Minibinder design against a Flavobacteriaceae TIR domain-containing protein

Target, the TIR domain-containing protein: MARSVYFSFHYQDVVDFRANVVRNSGKFRKKGDVFRDSSIWEEAKEKQVLKIKSLIDDELKGSSVTCVLIGSETYSRRWVRYEIFKSFQMKKGQVGVGINWIKDKHGKTKFWRGENPFSYLSLKVSTDGKTLDLFEYKEDDWIKYKDLPRIKNSHFKESDFGKEFTLSDFYKRYSYDWNNGKENFQNWIEEAAINANR

Starting binder: MTDEERAYELKDKVSAGTITIAELKEFVSLGIKITGKKPNPDYVKENYASLEKAESQGEPITKEMVMRFLDGLMEKRKRKR

Modelled complex:
């Protein structure tokens, strides 16, 4: 009965308990634990990359919503970006939840809201409408996204051919603290699912 | 009361929509002190001026206005749209 939610996060936010406050706050089937050590994998060798992608892909298949837990570095994490683009490709619901005011295991917060990971990813619908070209903001520029090939278009109608979109055009971001996540988190998950026809 | 305790108290005022401009300035100053990360000073100055102007014209300082300011404070990405 519970929705299956894939949690995308930076590993440090689990070590500090911060991500766990949100992950454990609702009645969800939880996915996304397979990459607790993802910071080690940021520079993974080619063979390891394929294994990581396969594991993410398999875990995503069983979920209806991807929830990005936004700490200070989450927006820049290679595997968070992959999980977002793959979730988009698979037409999952997606929502971002800022966790900067959740105290870590030492009673400390991050204070500043982390960057919106959805605004660091974009796509262009080809002029003939057949494909979506993927881009990421990295090192002060928009560059071609390399961890996932261009996507066959099944998302956009002719009126959008040739247009560019940032993923923040499709997916909302909330603050767990300032937007009353204790009361609203389940509603945010359901909203994301409905918006993706799930 | 420590800087972290005061910052958390002011964070709760942001949540409640009751933070004043003076308290918001204190909150930002505490954030810089606690984290060592400095925002763009022009962004800060322009937004404080905008909030002060709205207040002088009788407009309430809303939670949404405060959150919009705070969302942009440490943004690094250049907008290309």
């Amino acid at each position: 009965m519970a929705r299956s939610v894939y949690f995308s996060f930076h590993y440090q936010d689990v070590v500090d308990f911060r991500a766990n406050v949100v992950r454990n706050s609702g009645k969800f089937r939880k996915k996304g634990d397979v990459f607790r050590d993802s910071s080690i994998w940021e520079e993974a060798k080619e063979k390891q990359v394929l294994k990581i992608k396969s594991l993410i892909d398999d875990e995503l298949k069983g979920s209806s919503v991807t929830c990005v837990l936004i700490g200070s570095e989450t927006y820049s994490r290679r595997w968070v970006r992959y999980e977002i683009f793959k979730s988009f490709q698979m037409k999952k619901g997606q929502v971002g939840v800022g966790i900067n005011w959740i105290k870590d295991k030492h009673g400390k917060t991050k204070f500043w809201r982390g960057e919106n990971p959805f605004s660091y990813l974009s796509l262009k619908v080809s002029t003939d409408g057949k494909t979506l070209d993927l881009f990421e903001y990295k090192e002060d520029d928009w560059i071609k996204y390399k961890d996932l090939p261009r996507i066959k278009n099944s998302h956009f109608k002719e009126s959008d051919f040739g247009k560019e979109f940032t993923l923040s055009d499709f997916y909302k971001r909330y603050s767990y603290d300032w937007n009353n996540g204790k009361e609203n988190f389940q509603n945010w998950i359901e909203e994301a699912a409905i918006n993706a026809n799930r | 009361m420590t800087d972290e305790e005061r910052a958390y108290e002011l964070k709760d005022k942001v949540s409640a929509g009751t933070i004043t401009i003076a308290e918001l300035k204190e909150f930002v100053s505490l954030g810089i002190k606690i984290t060592g990360k400095k925002p763009n000073p022009d962004y800060v100055k322009e937004n404080y001026a905008s909030l002060e102007k709205a207040e002088s014209q009788g407009e309430p300082i809303t939670k949404e206005m405060v959150m919009r300011f705070l969302d942009g404070l440490m943004e690094k990405r250049k907008r290309k749209r």

None of these binders was made or assayed, so all structures and binding effects are predictions.

1. The F27I/I32W mutant was predicted to bind more weakly than the starting binder, which remained the baseline. In binder helix 2, F27 had packed against the target's W101 and F111, whereas the smaller isoleucine reached only F111, a plausible cost. Position 32 only grazed target W112 with either side chain.

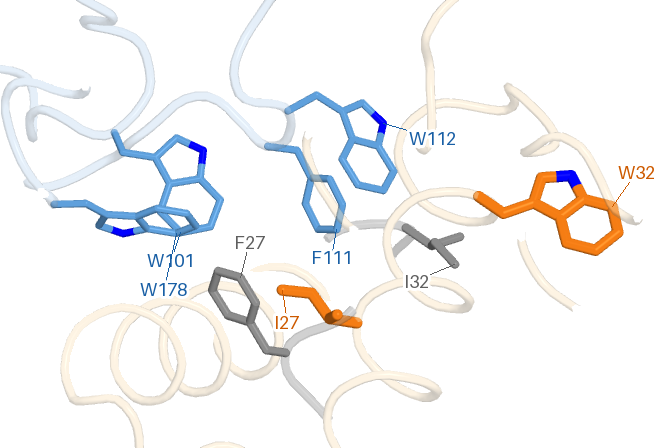
F27I and I32W near target W101, F111, W112 and W178, with old side chains gray, new ones orange and target residues blue. Here and below, any dashes link polar atoms that lie close in one sampled model; the text follows the consensus of the predictions, so the two can differ.

2. S15H with G31I was predicted to improve binding greatly and became the baseline. In helix 1, histidine kept serine's packing against target W178, probably offering the indole more surface. In helix 2, I31 touched target W101, F111 and W112 only lightly. Binder V66 also gained contact with W178, but neither replacement could be credited alone.

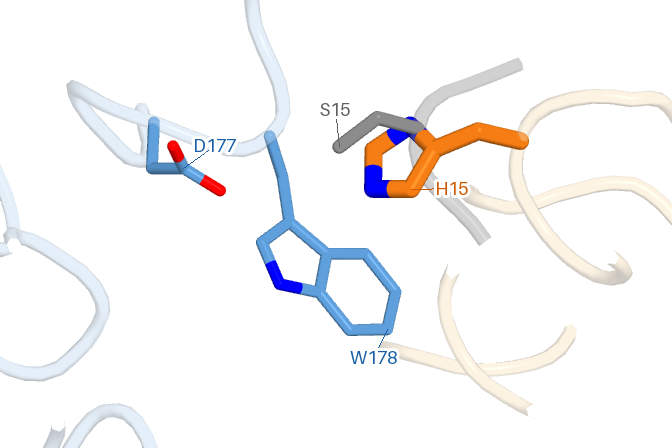
S15H with target D177 and W178.

3. F27M with R77K was predicted to be strongly deleterious. Binder F27, which in the baseline lay against target W101 and W178, gave way to a methionine that merely brushed F111. In the C-terminal loop, lysine lost arginine's contacts with target S119, Y120 and Y137, making a backbone hydrogen bond to W142 instead. The binder shifted position, and the baseline stood.

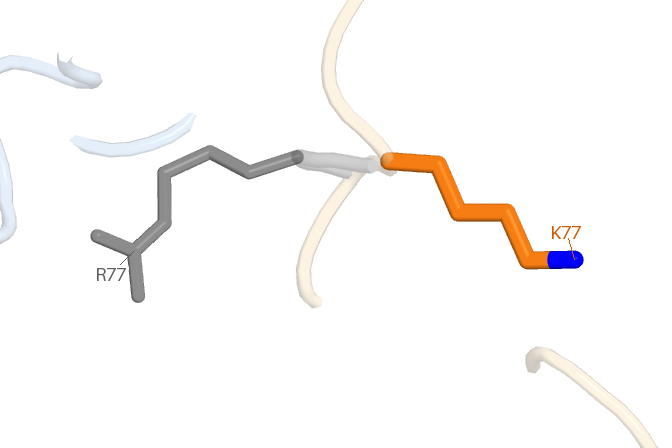
R77K, with the old binder overlaid on the new pose and no target residue near enough to draw.

4. The K11F/K80I mutant was predicted to bind far more weakly and was dropped. Lysine suited this helix 1 site, its hydrocarbon stem lying against target W101 and W178 while its amino group paired with D177. Phenylalanine retained only the W101 contact. Binder position 80 was peripheral before and after, making K11F the likelier cause.

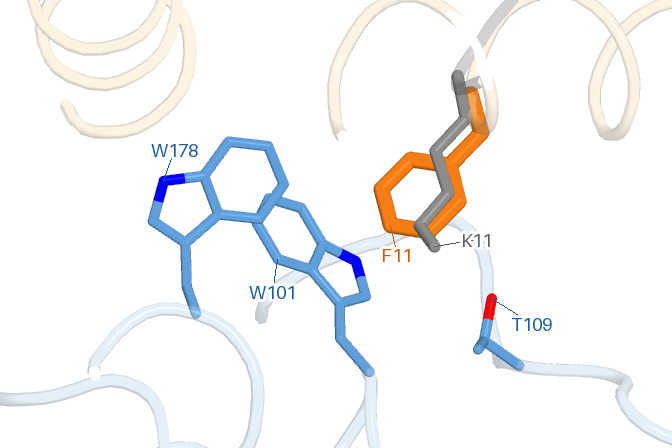
K11F with target W101, T109 and W178, the old binder overlaid on the new pose.

5. Y8F with L73I was predicted to be beneficial, and both were carried forward. In helix 1, Y8 had hydrogen-bonded to target T109. Phenylalanine gave up those bonds, kept the packing on T109 and F111, and added W101 and K103, suggesting that nonpolar contact mattered more here. Position 73 in helix 4 made no persistent contact in either form.

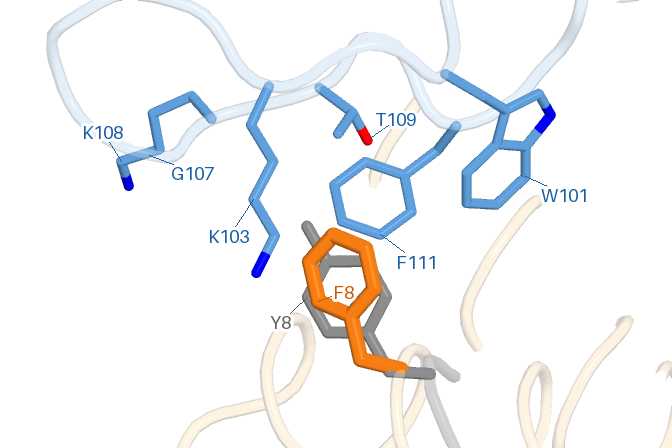
Y8F with target W101, K103, G107, K108, T109 and F111.

6. F8K with R81N was far inferior to the baseline by the score and was discarded. Of the target residues around binder F8, lysine reached only F111. At the C-terminus, asparagine lost arginine's packing on target F135 and W142 and its salt bridge to E164. Either loss could have contributed to the altered pose.

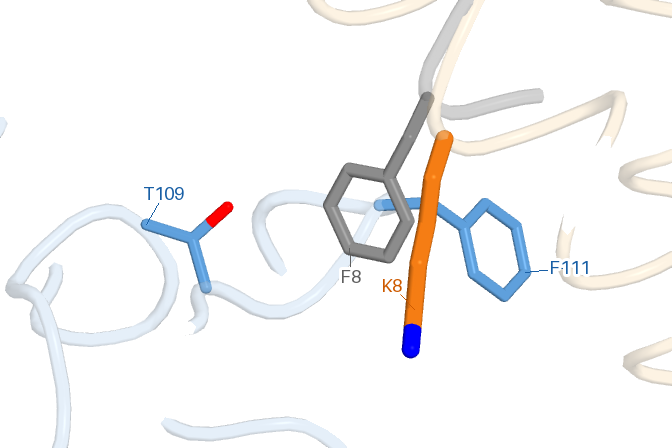
F8K with target T109 and F111, the old binder overlaid on the new pose.

7. V66F with D71Q was predicted to impair binding severely, leaving the baseline unchanged. In helix 4, V66 had rested on target W178, while D71 hydrogen-bonded to W112 and formed salt bridges with R113 and R173. Crowding or loss of the negative charge may have been responsible, but the mutant could not be placed reliably, so its contacts were unknown.

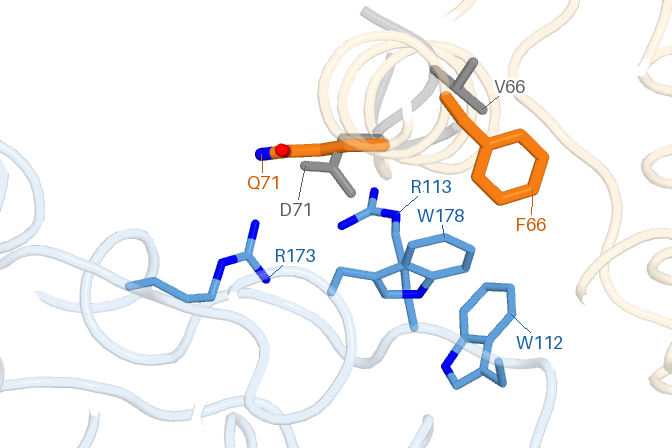
D71Q and V66F with target W112, R113, R173 and W178.

8. The K63G/E75M mutant was predicted to bind more weakly and was not kept. In helix 4, K63 had packed on target W178 and hydrogen-bonded to its backbone, and glycine preserved almost none of this. In the following loop, methionine lost glutamate's packing on target W112 and E115 and its salt bridge to R173, only skimming Y120.

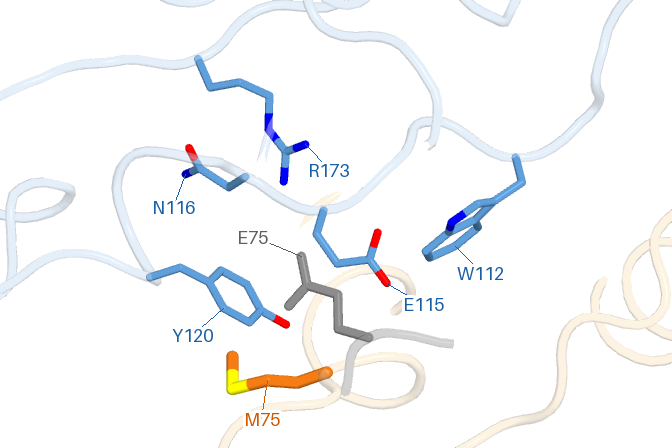
E75M with target W112, E115, N116, Y120 and R173.

9. K11M with R81H was predicted to be highly deleterious, and the baseline was retained. Methionine resembled lysine in shape and packed on target W101 and F111, but it could not pair with D177 and lost W178. Histidine held none of the terminal arginine's contacts. The binder moved, possibly because both salt bridges were gone.

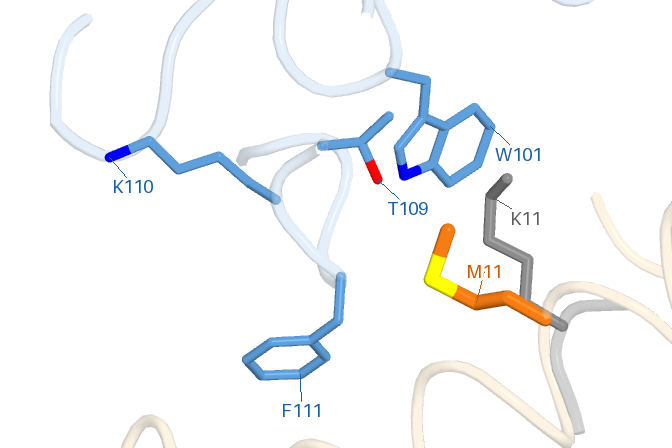
K11M with target W101, T109, K110 and F111, the old binder overlaid on the new pose.

10. E4T with R79Y was predicted to impair binding greatly and was set aside. Early in helix 1, E4 had paired with target K108 and packed on F111, while the binder's loop residue R79 made a backbone hydrogen bond to target W142. Neither new residue held a lasting contact, and binder E75 also lost its partners.

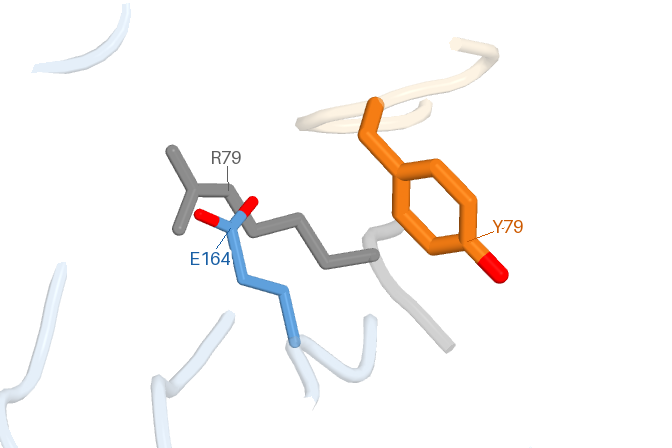
R79Y with target E164, the old binder overlaid on the new pose.

11. The E4R/E75Y mutant was predicted to bind more tightly and became the baseline. R4 packed against target K108, exchanging a salt bridge for an apparently unfavorable like-charge pairing. Y75 gave up the bridge to target R173 but removed a repulsion with E115, packed on G114 and E115, and hydrogen-bonded to the G114 backbone. Binder I31 and T35 also engaged target W112. These gains may have outweighed the lost bridges.

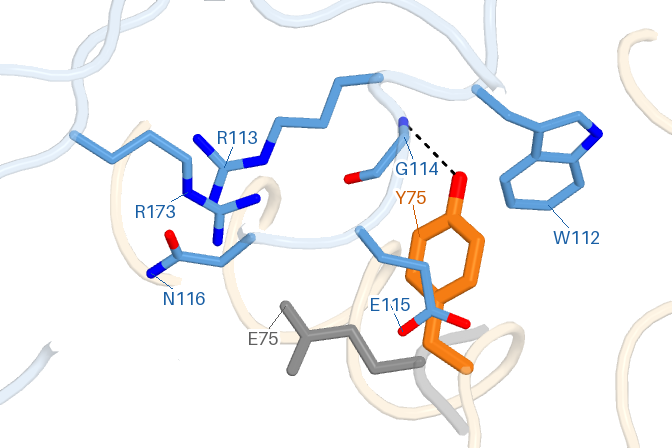
E75Y with target W112, R113, G114, E115, N116 and R173.

12. R4E with F8E was far inferior by the score, so the baseline stood. Restoring glutamate at binder position 4 did not restore its salt bridge to target K108. E8 hydrogen-bonded to target T109 but lost phenylalanine's packing on W101 and K103, and the pose changed. A carboxylate was probably a poor substitute for the ring.

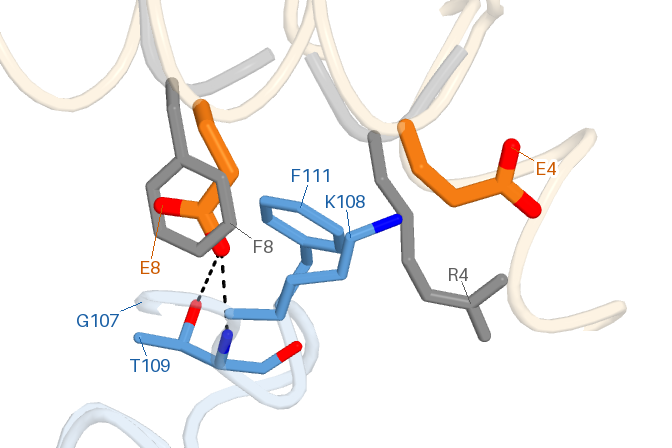
F8E and R4E with target G107, K108, T109 and F111, the old binder overlaid on the new pose.

13. A7G with F8Y was predicted to bind much more weakly and was rejected. Glycine removed the methyl group that had rested on target F111 and may have loosened helix 1. Tyrosine hydrogen-bonded to the target's T109 backbone but lost W101 and K103 as the binder shifted. Earlier baselines had accommodated Y8, so the hydroxyl alone might not explain so large a drop.

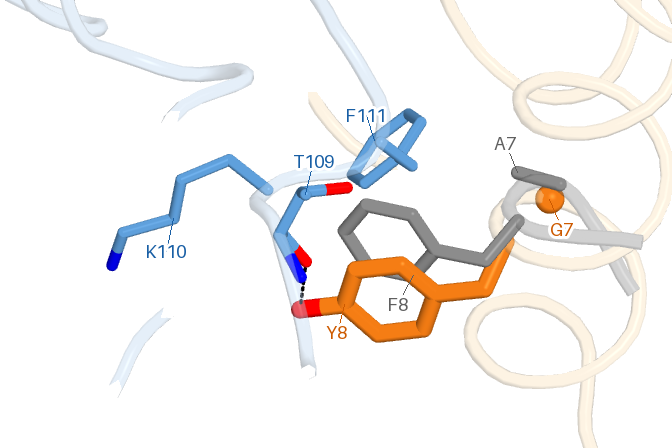
F8Y and A7G with target T109, K110 and F111, the old binder overlaid on the new pose.

14. F27W with R81L was predicted to be strongly deleterious and was not adopted. Although larger, tryptophan hardly touched target W101 and lost W178, suggesting that this site depended on shape. Leucine lost the terminal arginine's contacts with target F135, W142 and E164, and only brushed K124.

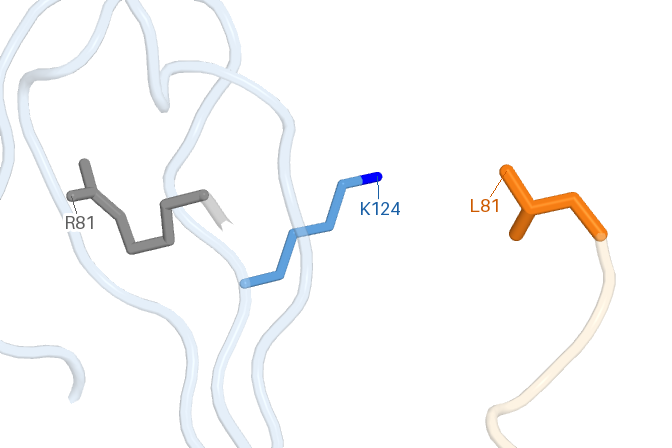
R81L with target K124, the old binder overlaid on the new pose.

15. K11I with I34L was predicted to impair binding severely and was discarded. Like methionine, I11 packed on target W101 and F111 but lost D177 and W178. In helix 2, L34 made only glancing contact with target F111, where isoleucine had packed. The binder again settled differently.

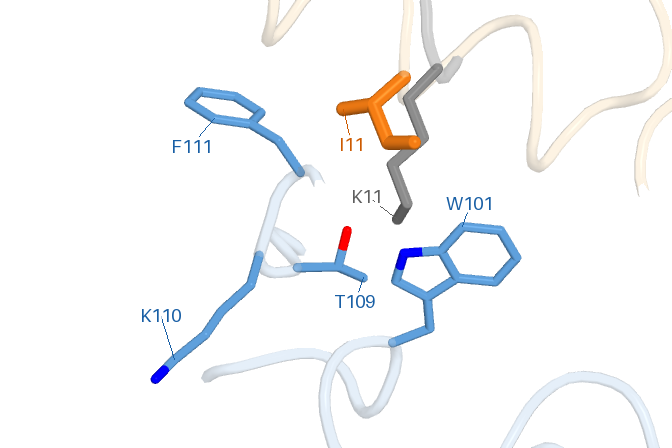
K11I with target W101, T109, K110 and F111, the old binder overlaid on the new pose.

The best design was mutant 11, carrying E4R, Y8F, S15H, G31I, L73I and E75Y. It was predicted to bind far more tightly than the starting binder, with a confidently modelled interface.

Final binder: MTDRERAFELKDKVHAGTITIAELKEFVSLIIKITGKKPNPDYVKENYASLEKAESQGEPITKEMVMRFLDGIMYKRKRKR

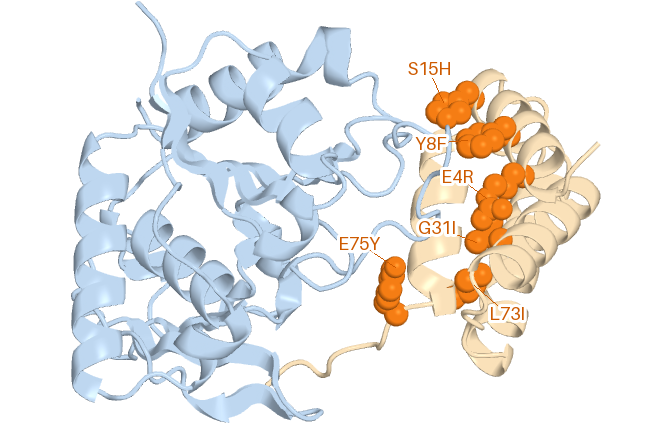
The final complex, with the target pale blue, the binder pale orange and the side chains that differ from the start as orange spheres.

Because replacements came in pairs, preferences at single positions remained inferences. The predictions favored close packing over the target's aromatic residues. Binder F8 and F27 covered W101, while binder A7, I31, I34 and T35 covered F111. Binder V14, H15, F27, K63, V66 and M67 surrounded target W178, and I31, T35 and the end of helix 4 lay against target W112.

The favored designs also kept charge at particular sites: binder K11 against target D177, binder D71 against target R113 and R173, and binder R81 against target E164. At binder position 75, a neutral tyrosine suited the target's G114 and E115, whereas a salt bridge from position 4 appeared dispensable. The predictions argued against hydrophobic substitutes for K11, charged residues at position 8, shorter side chains at 81, glycine at 7 or 63, and exchanging F27 for isoleucine, methionine or tryptophan.